# Design review: a minibinder against a bacterial DUF488 domain-containing protein

The target was a bacterial DUF488 domain-containing protein.

Target sequence: MAIQLKRVYEPPEETDGERLLVDRLWPRGVRKDAVRLSGWLKDLAPSDELRRWFAHDCSRWLVFQERYRAELGAADKALLVQELARKARNQQITLLYAAHDQNRNNAVVLKEVVEEVIQPGG

Starting binder sequence: SEKRRLYRRYAREIYDFFERNGMDEERLRRFKRVKREGGLFAGFFWLFDEAGFSPAQEREFERLFVKLILVRRQ

Folding the sequences together gives this model.
Amino acid sequence: MAIQLKRVYEPPEETDGERLLVDRLWPRGVRKDAVRLSGWLKDLAPSDELRRWFAHDCSRWLVFQERYRAELGAADKALLVQELARKARNQQITLLYAAHDQNRNNAVVLKEVVEEVIQPGG
Amino acid sequence: SEKRRLYRRYAREIYDFFERNGMDEERLRRFKRVKREGGLFAGFFWLFDEAGFSPAQEREFERLFVKLILVRRQ
């Protein structure tokens, strides 16, 4: 199945499959028992340093993508990405994020990286 | 090809930026190891993170790097 992205504040749906939070910080105002979280992939979130540097500055989006991709390429992160890719081949995955910009956030980049692993040979 | 020539030119501009802004022999040795293991971009970001640049230097690096990104994506 494809990997879906969803803001953590949107209602859960039965079709979401595994619901995985990919932010480093817990979203404000979200109750853990109401979010239907299958897991918290804190170790795949951008580093605190990268998050603070980006600070939702859209002029930094291109460089953010490449910095985050470089972080995800470290050996320990790459193994986690491969594991997530293996899960996504077998079931529906929904990556949850808090950012209000649906097009320029860490979950967008992580989805792309995982999909590249699912379809190797590009 | 024109893409490859532009890529090399823009990568050179980033090397020159680091040379102008205090790259030393120890950083160069570590950069080469990081680049070998993780690629050119990983190397450049390692240098950027190590350098402790002023805001003005950060903006110049970012501007130069965007050019390299855009060429690679063409």
């Amino acid at each position: 199945m494809a990997i879906q992205l969803k803001r953590v504040y949107e209602p859960p749906e039965e079709t979401d499959g595994e619901r995985l939070l990919v932010d480093r910080l817990w979203p404000r105002g979200v109750r853990k028992d109401a979010v239907r979280l299958s897991g918290w992939l804190k170790d795949l979130a951008p580093s605190d340093e990268l998050r603070r540097w980006f600070a939702h500055d859209c002029s930094r989006w291109l460089v953010f993508q490449e910095r985050y991709r470089a972080e995800l390429g470290a050996a320990d992160k790459a193994l986690l990405v491969q594991e997530l890719a293996r899960k996504a081949r077998n079931q529906q995955i929904t990556l949850l994020y808090a950012a209000h910009d649906q097009n320029r956030n860490n979950a967008v980049v992580l989805k792309e990286v995982v999909e590249e692993v699912i379809q190797p040979g590009g | 090809s024109e893409k490859r020539r532009l890529y090399r030119r823009y990568a050179r501009e980033i090397y020159d930026f680091f040379e102008r802004n205090g790259m030393d022999e120890e950083r160069l040795r570590r950069f080469k190891r990081v680049k070998r293991e993780g690629g050119l971009f990983a190397g450049f970001f390692w240098l950027f993170d190590e350098a402790g640049f002023s805001p003005a230097q950060e903006r110049e690096f970012e501007r130069l790097f965007v050019k390299l990104i855009l060429v690679r994506r063409q």

All structures and outcomes here were computed rather than measured, with each effect judged by comparing predicted interfaces.

## 1. Asp49Glu and Arg72Ala

The variant with Asp49Glu and Arg72Ala ranked lower than the starting design, which remained the running best. On binder helix 3, Glu49 kept the aspartate's salt bridge to target Arg67 but lay near a like charge, the target's own Glu49. On helix 4, alanine removed the salt bridge from Arg72 to target Glu66. Either the repulsion or the lost charge pair could have been responsible.

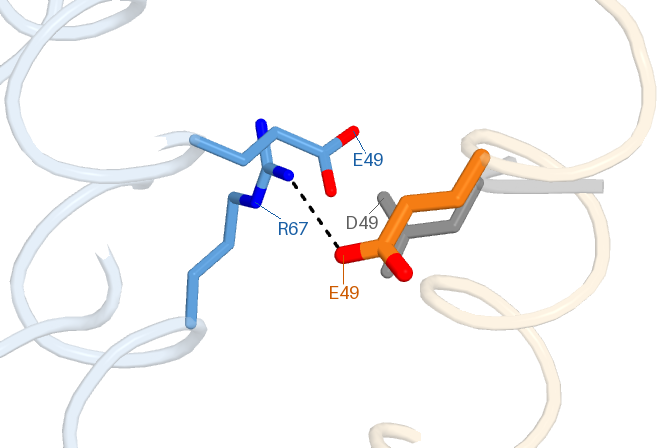
Binder Asp49Glu, with the old side chain in gray, the new one in orange, and target Glu49 and Arg67 in blue. In every panel, a dashed line is a polar contact in that particular model; the text follows the consensus of the predictions, so the two can differ.

## 2. Phe53Leu and Leu70Glu

Together, Phe53Leu and Leu70Glu were predicted to improve binding, and both were carried forward. Binder position 53, in a loop, had no lasting contact with the target before or after. On helix 4, Leu70 had rested against target Leu62, which the glutamate only grazed. Meanwhile, binder Phe45 traded contact with target Val63 for Ala70. These contacts did not clearly explain the gain, but suggested that position 70 need not be hydrophobic.

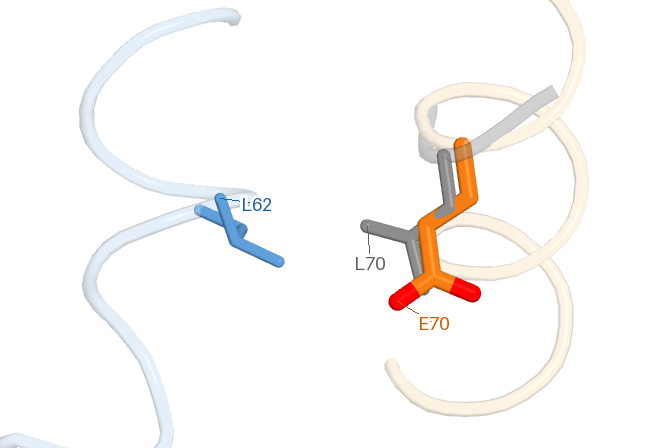
Binder Leu70Glu beside target Leu62.

## 3. Asp49Lys and Glu62Asp

Predicted affinity was far lower with Asp49Lys and Glu62Asp than in the running best. Binder Glu62, on helix 4, had lain against target Trp53 and Arg60, hydrogen-bonding to the first and forming a salt bridge with the second. The variant could not be placed reliably on the target, so its contacts were unknown. Aspartate may have been too short for those interactions, while Lys49 would have brought positive charge toward target Arg67.

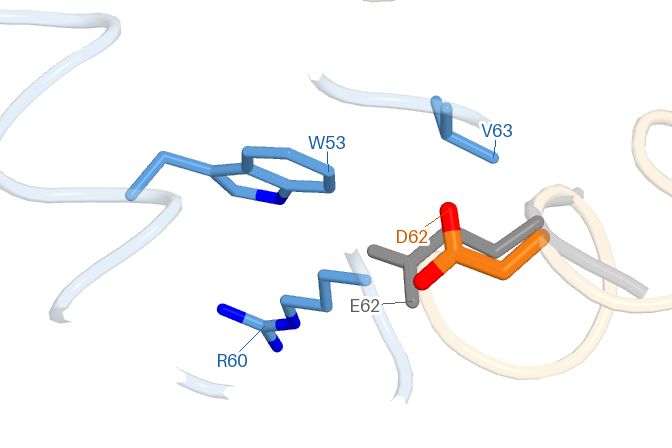
Binder Glu62Asp with target Trp53, Arg60 and Val63.

## 4. Asp49Leu, Glu58Lys, Glu62Arg and Arg72Tyr

Combining Asp49Leu, Glu58Lys, Glu62Arg and Arg72Tyr was predicted to be very harmful. All the replaced residues had formed salt bridges: binder Asp49 with target Arg67, Glu58 and Glu62 with target Arg60, and Arg72 with target Glu66. No dependable model of the complex emerged. Removing those pairs and flanking target Arg60 with positive side chains probably spoiled the charge match.

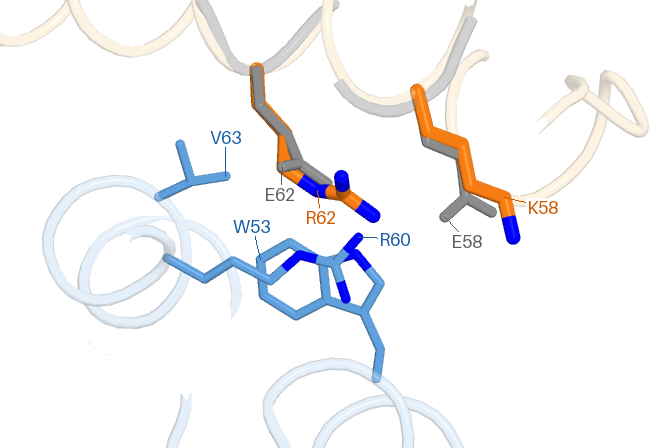
Binder Glu62Arg and Glu58Lys, overlaid on the earlier pose, with target Trp53, Arg60 and Val63.

## 5. Asp49Glu, Glu62Phe, Glu70Asn and Arg72Lys

The variant carrying Asp49Glu, Glu62Phe, Glu70Asn and Arg72Lys ranked far lower, and its position on the target was uncertain. Binder positions 49 and 72 kept their charges, and Glu70 had only brushed target Leu62. That made Glu62Phe a plausible but unproven cause, since phenylalanine could supply neither the hydrogen bond to target Trp53 nor the salt bridge to Arg60.

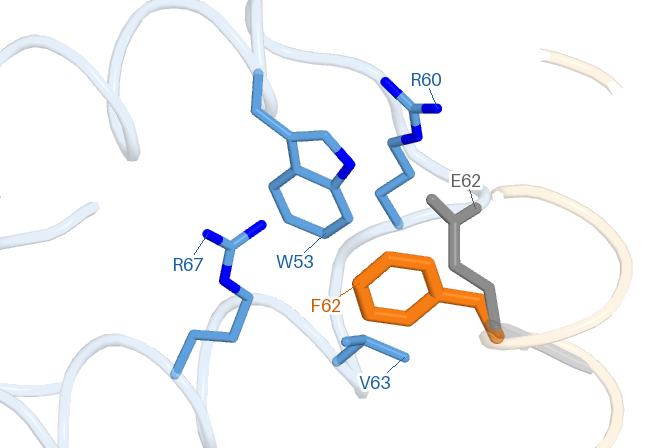
Binder Glu62Phe, overlaid on the earlier pose, with target Trp53, Arg60, Val63 and Arg67.

## 6. Phe65His and Arg73Lys

Phe65His with Arg73Lys was expected to reduce affinity sharply. On binder helix 4, Phe65 had sat against target Val63 and Glu66, whereas Arg73 made only glancing contact with target Leu62, Gln65 and Glu66. The prediction gave no trustworthy arrangement for the variant. Polar histidine may have suited the surface around Val63 poorly, though the lysine could also have contributed.

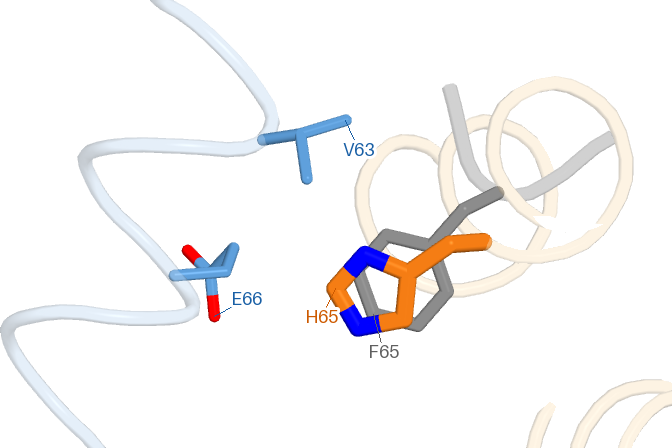
Binder Phe65His with target Val63 and Glu66.

## 7. Phe45Ala, Asp49Asn, Phe65Trp and Ile69Tyr

The set Phe45Ala, Asp49Asn, Phe65Trp and Ile69Tyr was predicted to impair binding severely. Binder Phe45 had covered target Glu66, Arg67 and Ala70, while Phe65 and Ile69 together covered target Leu62, Val63 and Glu66. With no reliable complex to inspect, the likely problems were a gap left by alanine, crowding from the larger rings, and loss of the charge facing target Arg67.

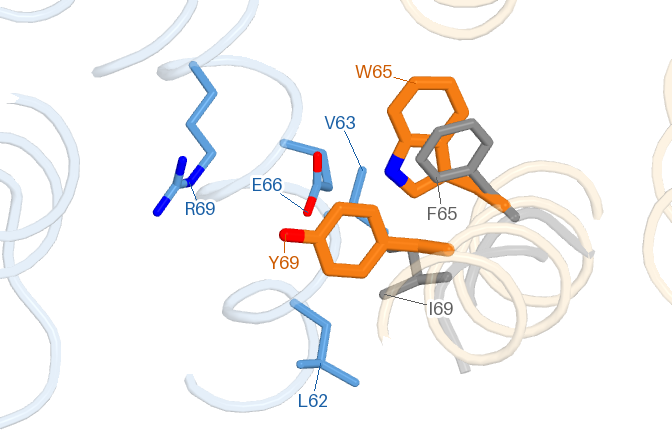
Binder Ile69Tyr and Phe65Trp, overlaid on the earlier pose, with target Leu62, Val63, Glu66 and Arg69.

## 8. Phe31Tyr, Trp46Glu, Phe48Glu and Lys67Glu

With Phe31Tyr, Trp46Glu, Phe48Glu and Lys67Glu, predicted affinity was much lower. Binder Phe48, on helix 3, had leaned on target Trp53 and Arg67. Glu48 formed a new salt bridge with Arg67, but the bridges from binder Asp49 to Arg67 and from binder Glu58 to target Arg60 disappeared, as did Asp49's proximity to target Glu49. The new charge pair apparently could not offset the losses. Binder positions 31, 46 and 67 had no persistent target contacts either way, although their mutation might have disturbed the fold.

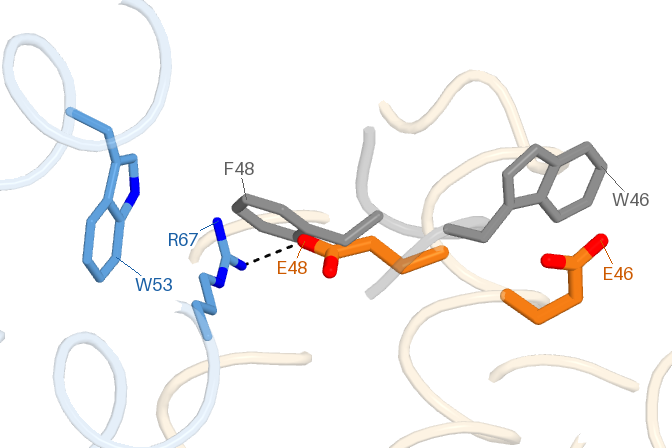
Binder Phe48Glu and Trp46Glu with target Trp53 and Arg67.

## 9. Lys35Tyr, Phe41Met, Phe48Tyr and Ile69Val

Lys35Tyr, Phe41Met, Phe48Tyr and Ile69Val gave a variant that ranked far lower and lacked a well-defined placement. Binder Lys35, on helix 2, had not engaged the target steadily. Phe41 had contacted target Glu66, Phe48 target Trp53 and Arg67, and Ile69 target Leu62, Val63 and Glu66. The interface mutations were fairly conservative, but together they may have loosened the fit.

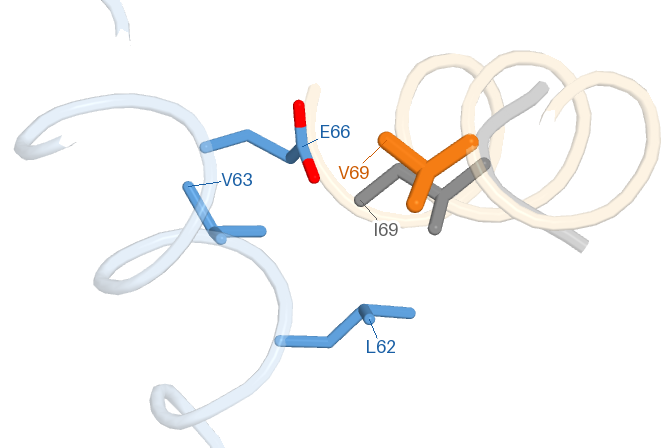
Binder Ile69Val with target Leu62, Val63 and Glu66.

## 10. Phe65Tyr and Arg72Pro

Pairing Phe65Tyr with Arg72Pro was predicted to be strongly harmful, and the new contacts could not be established. Proline could not keep Arg72's salt bridge to target Glu66 and, lacking a backbone amide hydrogen, may have distorted binder helix 4. Tyrosine added a hydroxyl to the ring that had met target Val63 and Glu66, where burying a polar group could be costly.

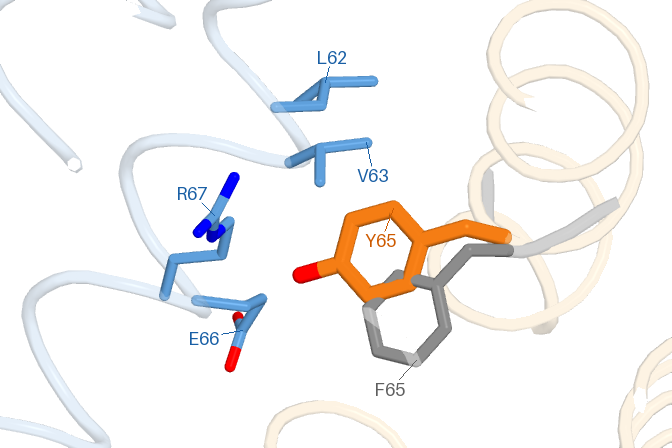
Binder Phe65Tyr, overlaid on the earlier pose, with target Leu62, Val63, Glu66 and Arg67.

## 11. Asp49Ile

Asp49Ile alone was expected to reduce affinity greatly, and it left the binding geometry unresolved. The binder's aspartate had paired with target Arg67 despite lying near target Glu49. Isoleucine would have removed both the attraction and the repulsion, so the salt bridge seemed to matter more. A branched, nonpolar side chain may also have fitted poorly among these charges.

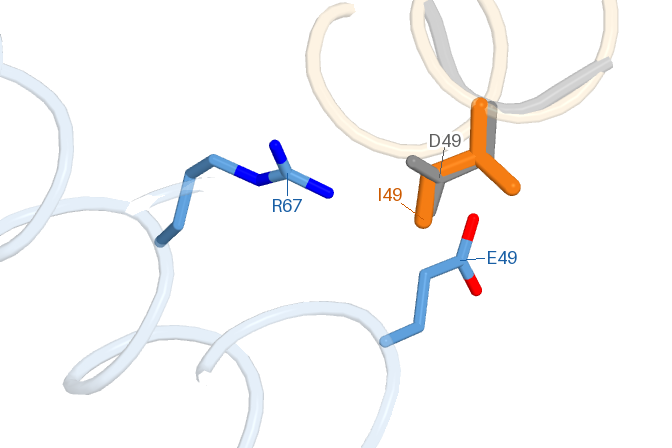
Binder Asp49Ile, overlaid on the earlier pose, with target Glu49 and Arg67.

## 12. Phe45Leu, Glu62Arg, Arg72Gln and Arg73Ala

Predicted affinity was far lower after Phe45Leu, Glu62Arg, Arg72Gln and Arg73Ala, and the modelled complex was unreliable. Leucine offered less surface than binder Phe45 had spread over target Glu66, Arg67 and Ala70. Arg62 would have faced a like charge in target Arg60, while the mutations at 72 and 73 removed positive charge near target Glu66. Any of these could have contributed.

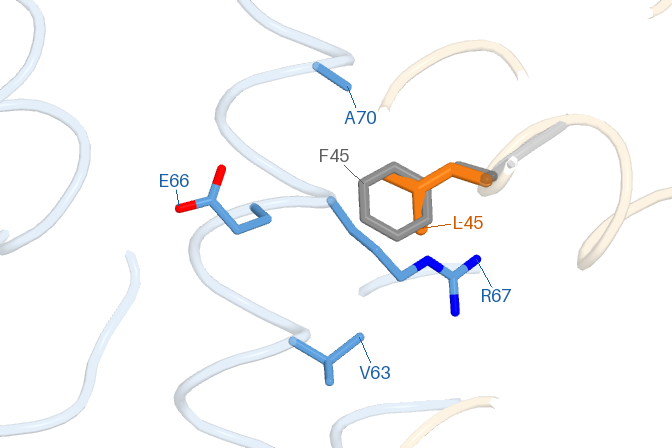
Binder Phe45Leu, overlaid on the earlier pose, with target Val63, Glu66, Arg67 and Ala70.

## 13. Gly38Arg

Gly38Arg alone was expected to enhance affinity, and it joined Phe53Leu and Leu70Glu in the running best. The glycine, on binder helix 2, had made no consistent contact with the target. Arginine hydrogen-bonded to the backbone of target Ala70 and lay against Ala74. Its long side chain probably helped by extending the interface without sacrificing an existing contact residue.

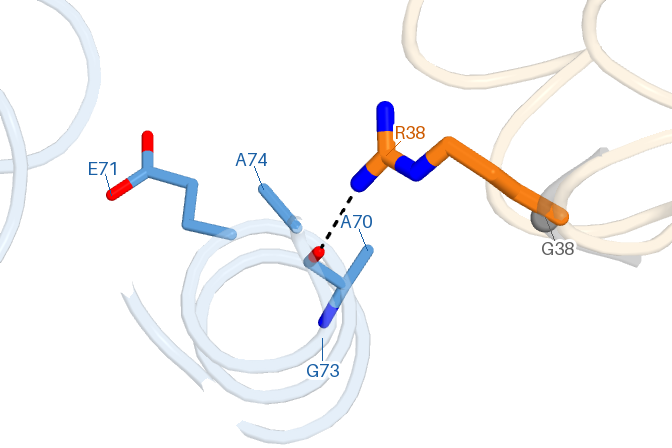
Binder Gly38Arg with target Ala70, Glu71, Gly73 and Ala74.

## 14. Phe41Leu, Ala42Gly, Glu58Gln and Glu70Ile

The variant with Phe41Leu, Ala42Gly, Glu58Gln and Glu70Ile ranked far lower than the new running best. Binder Leu41 only skimmed target Glu66, and Gln58 replaced a salt bridge to target Arg60 with faint contacts to Trp53 and Arg60. Positions 42 and 70 lost their light contacts with target Ala70 and Leu62, respectively. Binder Arg38 also lost its backbone hydrogen bond, and Ile69 its contact with target Val63, suggesting a broadly loosened interface.

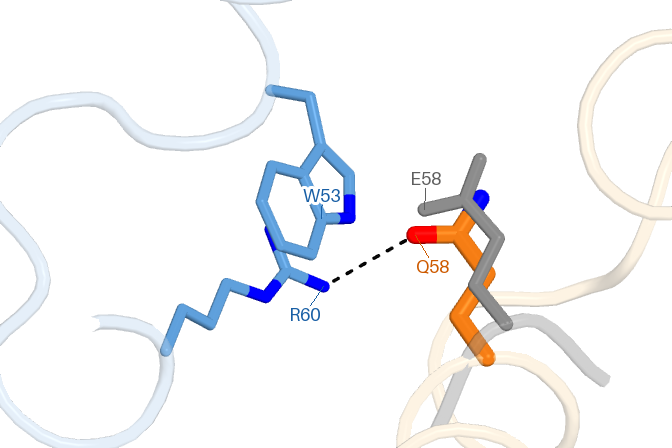
Binder Glu58Gln with target Trp53 and Arg60.

## 15. Phe65Trp and Arg72Asn

Phe65Trp and Arg72Asn were together predicted to impair binding greatly, and no credible placement was found. Tryptophan may have been too bulky for the space binder Phe65 occupied against target Val63 and Glu66. Short, neutral asparagine could not have preserved Arg72's salt bridge to that glutamate. The two effects could not be separated.

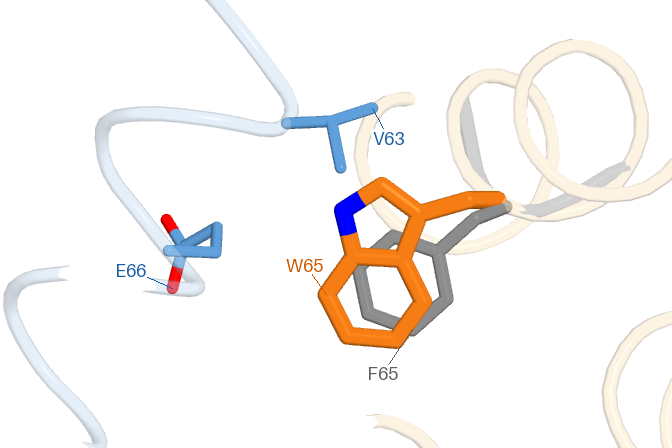
Binder Phe65Trp, overlaid on the earlier pose, with target Val63 and Glu66.

## 16. Arg12Gln, Phe44Leu, Phe65Met and Arg72Lys

Combining Arg12Gln, Phe44Leu, Phe65Met and Arg72Lys was predicted to be helpful, and all were kept. Binder Lys72 preserved the salt bridge to target Glu66, while Met65 retained only a light touch on target Val63. Positions 12 and 44, on helices 1 and 3, had no stable target contacts before or after. Binder Arg73 settled against target Leu62, and Phe45 lost its contact with target Ala70. These mixed changes did not reveal which mutation helped.

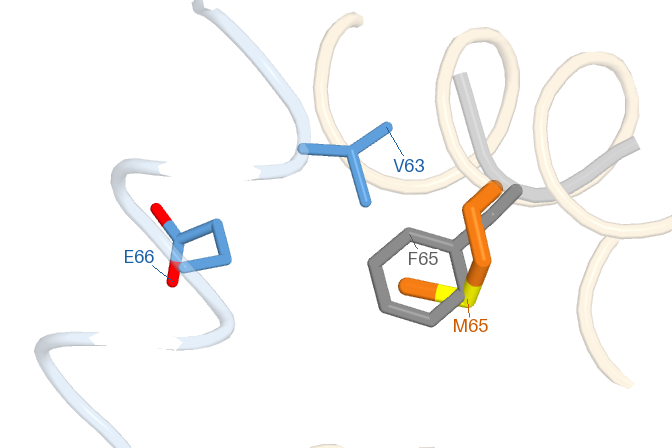
Binder Phe65Met with target Val63 and Glu66.

## The best design and what this target wants

Variant 16 was the best overall, ranking far higher than the start with a confidently predicted interface. It carried Arg12Gln, Gly38Arg, Phe44Leu, Phe53Leu, Phe65Met, Leu70Glu and Arg72Lys.

Final binder sequence: SEKRRLYRRYAQEIYDFFERNGMDEERLRRFKRVKRERGLFAGLFWLFDEAGLSPAQEREFERLMVKLIEVKRQ

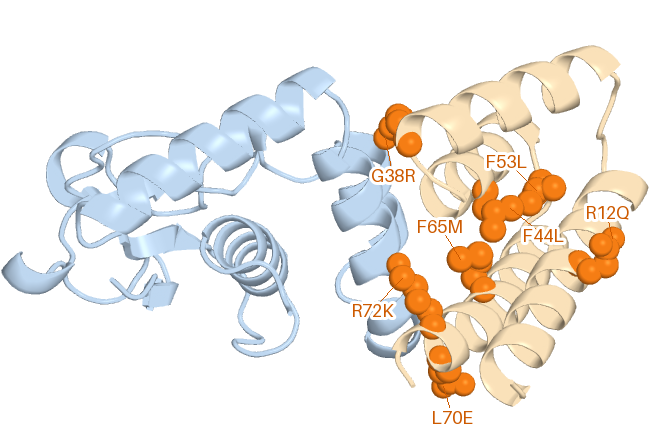
The whole final complex, with the target in pale blue, the binder in pale orange and side chains that differ from the start as orange spheres.

The predictions favored a hydrophobic binder face along the target helix bearing Leu62, Val63, Glu66 and Arg67. In the final design, Phe41, Phe45 and Phe48 on binder helix 3 and Val66 and Ile69 on helix 4 supplied it. Position 65 accommodated phenylalanine or methionine. Variants with histidine, tyrosine or tryptophan there ranked far lower, though each had other mutations.

Around that face, the predictions favored complementary charges: binder Asp49 for target Arg67, binder Glu62 for target Arg60 with a hydrogen bond to Trp53, and a positive residue at binder position 72, alongside Arg73, for target Glu66. Binder Arg38 extended the interface to target Ala70 and Ala74. The evidence was cleanest for positions 38 and 49, the only ones mutated alone.

The predictions argued against neutralizing or reversing those paired charges, shortening binder Glu62, shrinking the contacting phenylalanines on helix 3, resizing Ile69, or putting proline at position 72. Apart from Asp49Ile, these cautions rested on combined mutations, so each remained an inference about the individual position.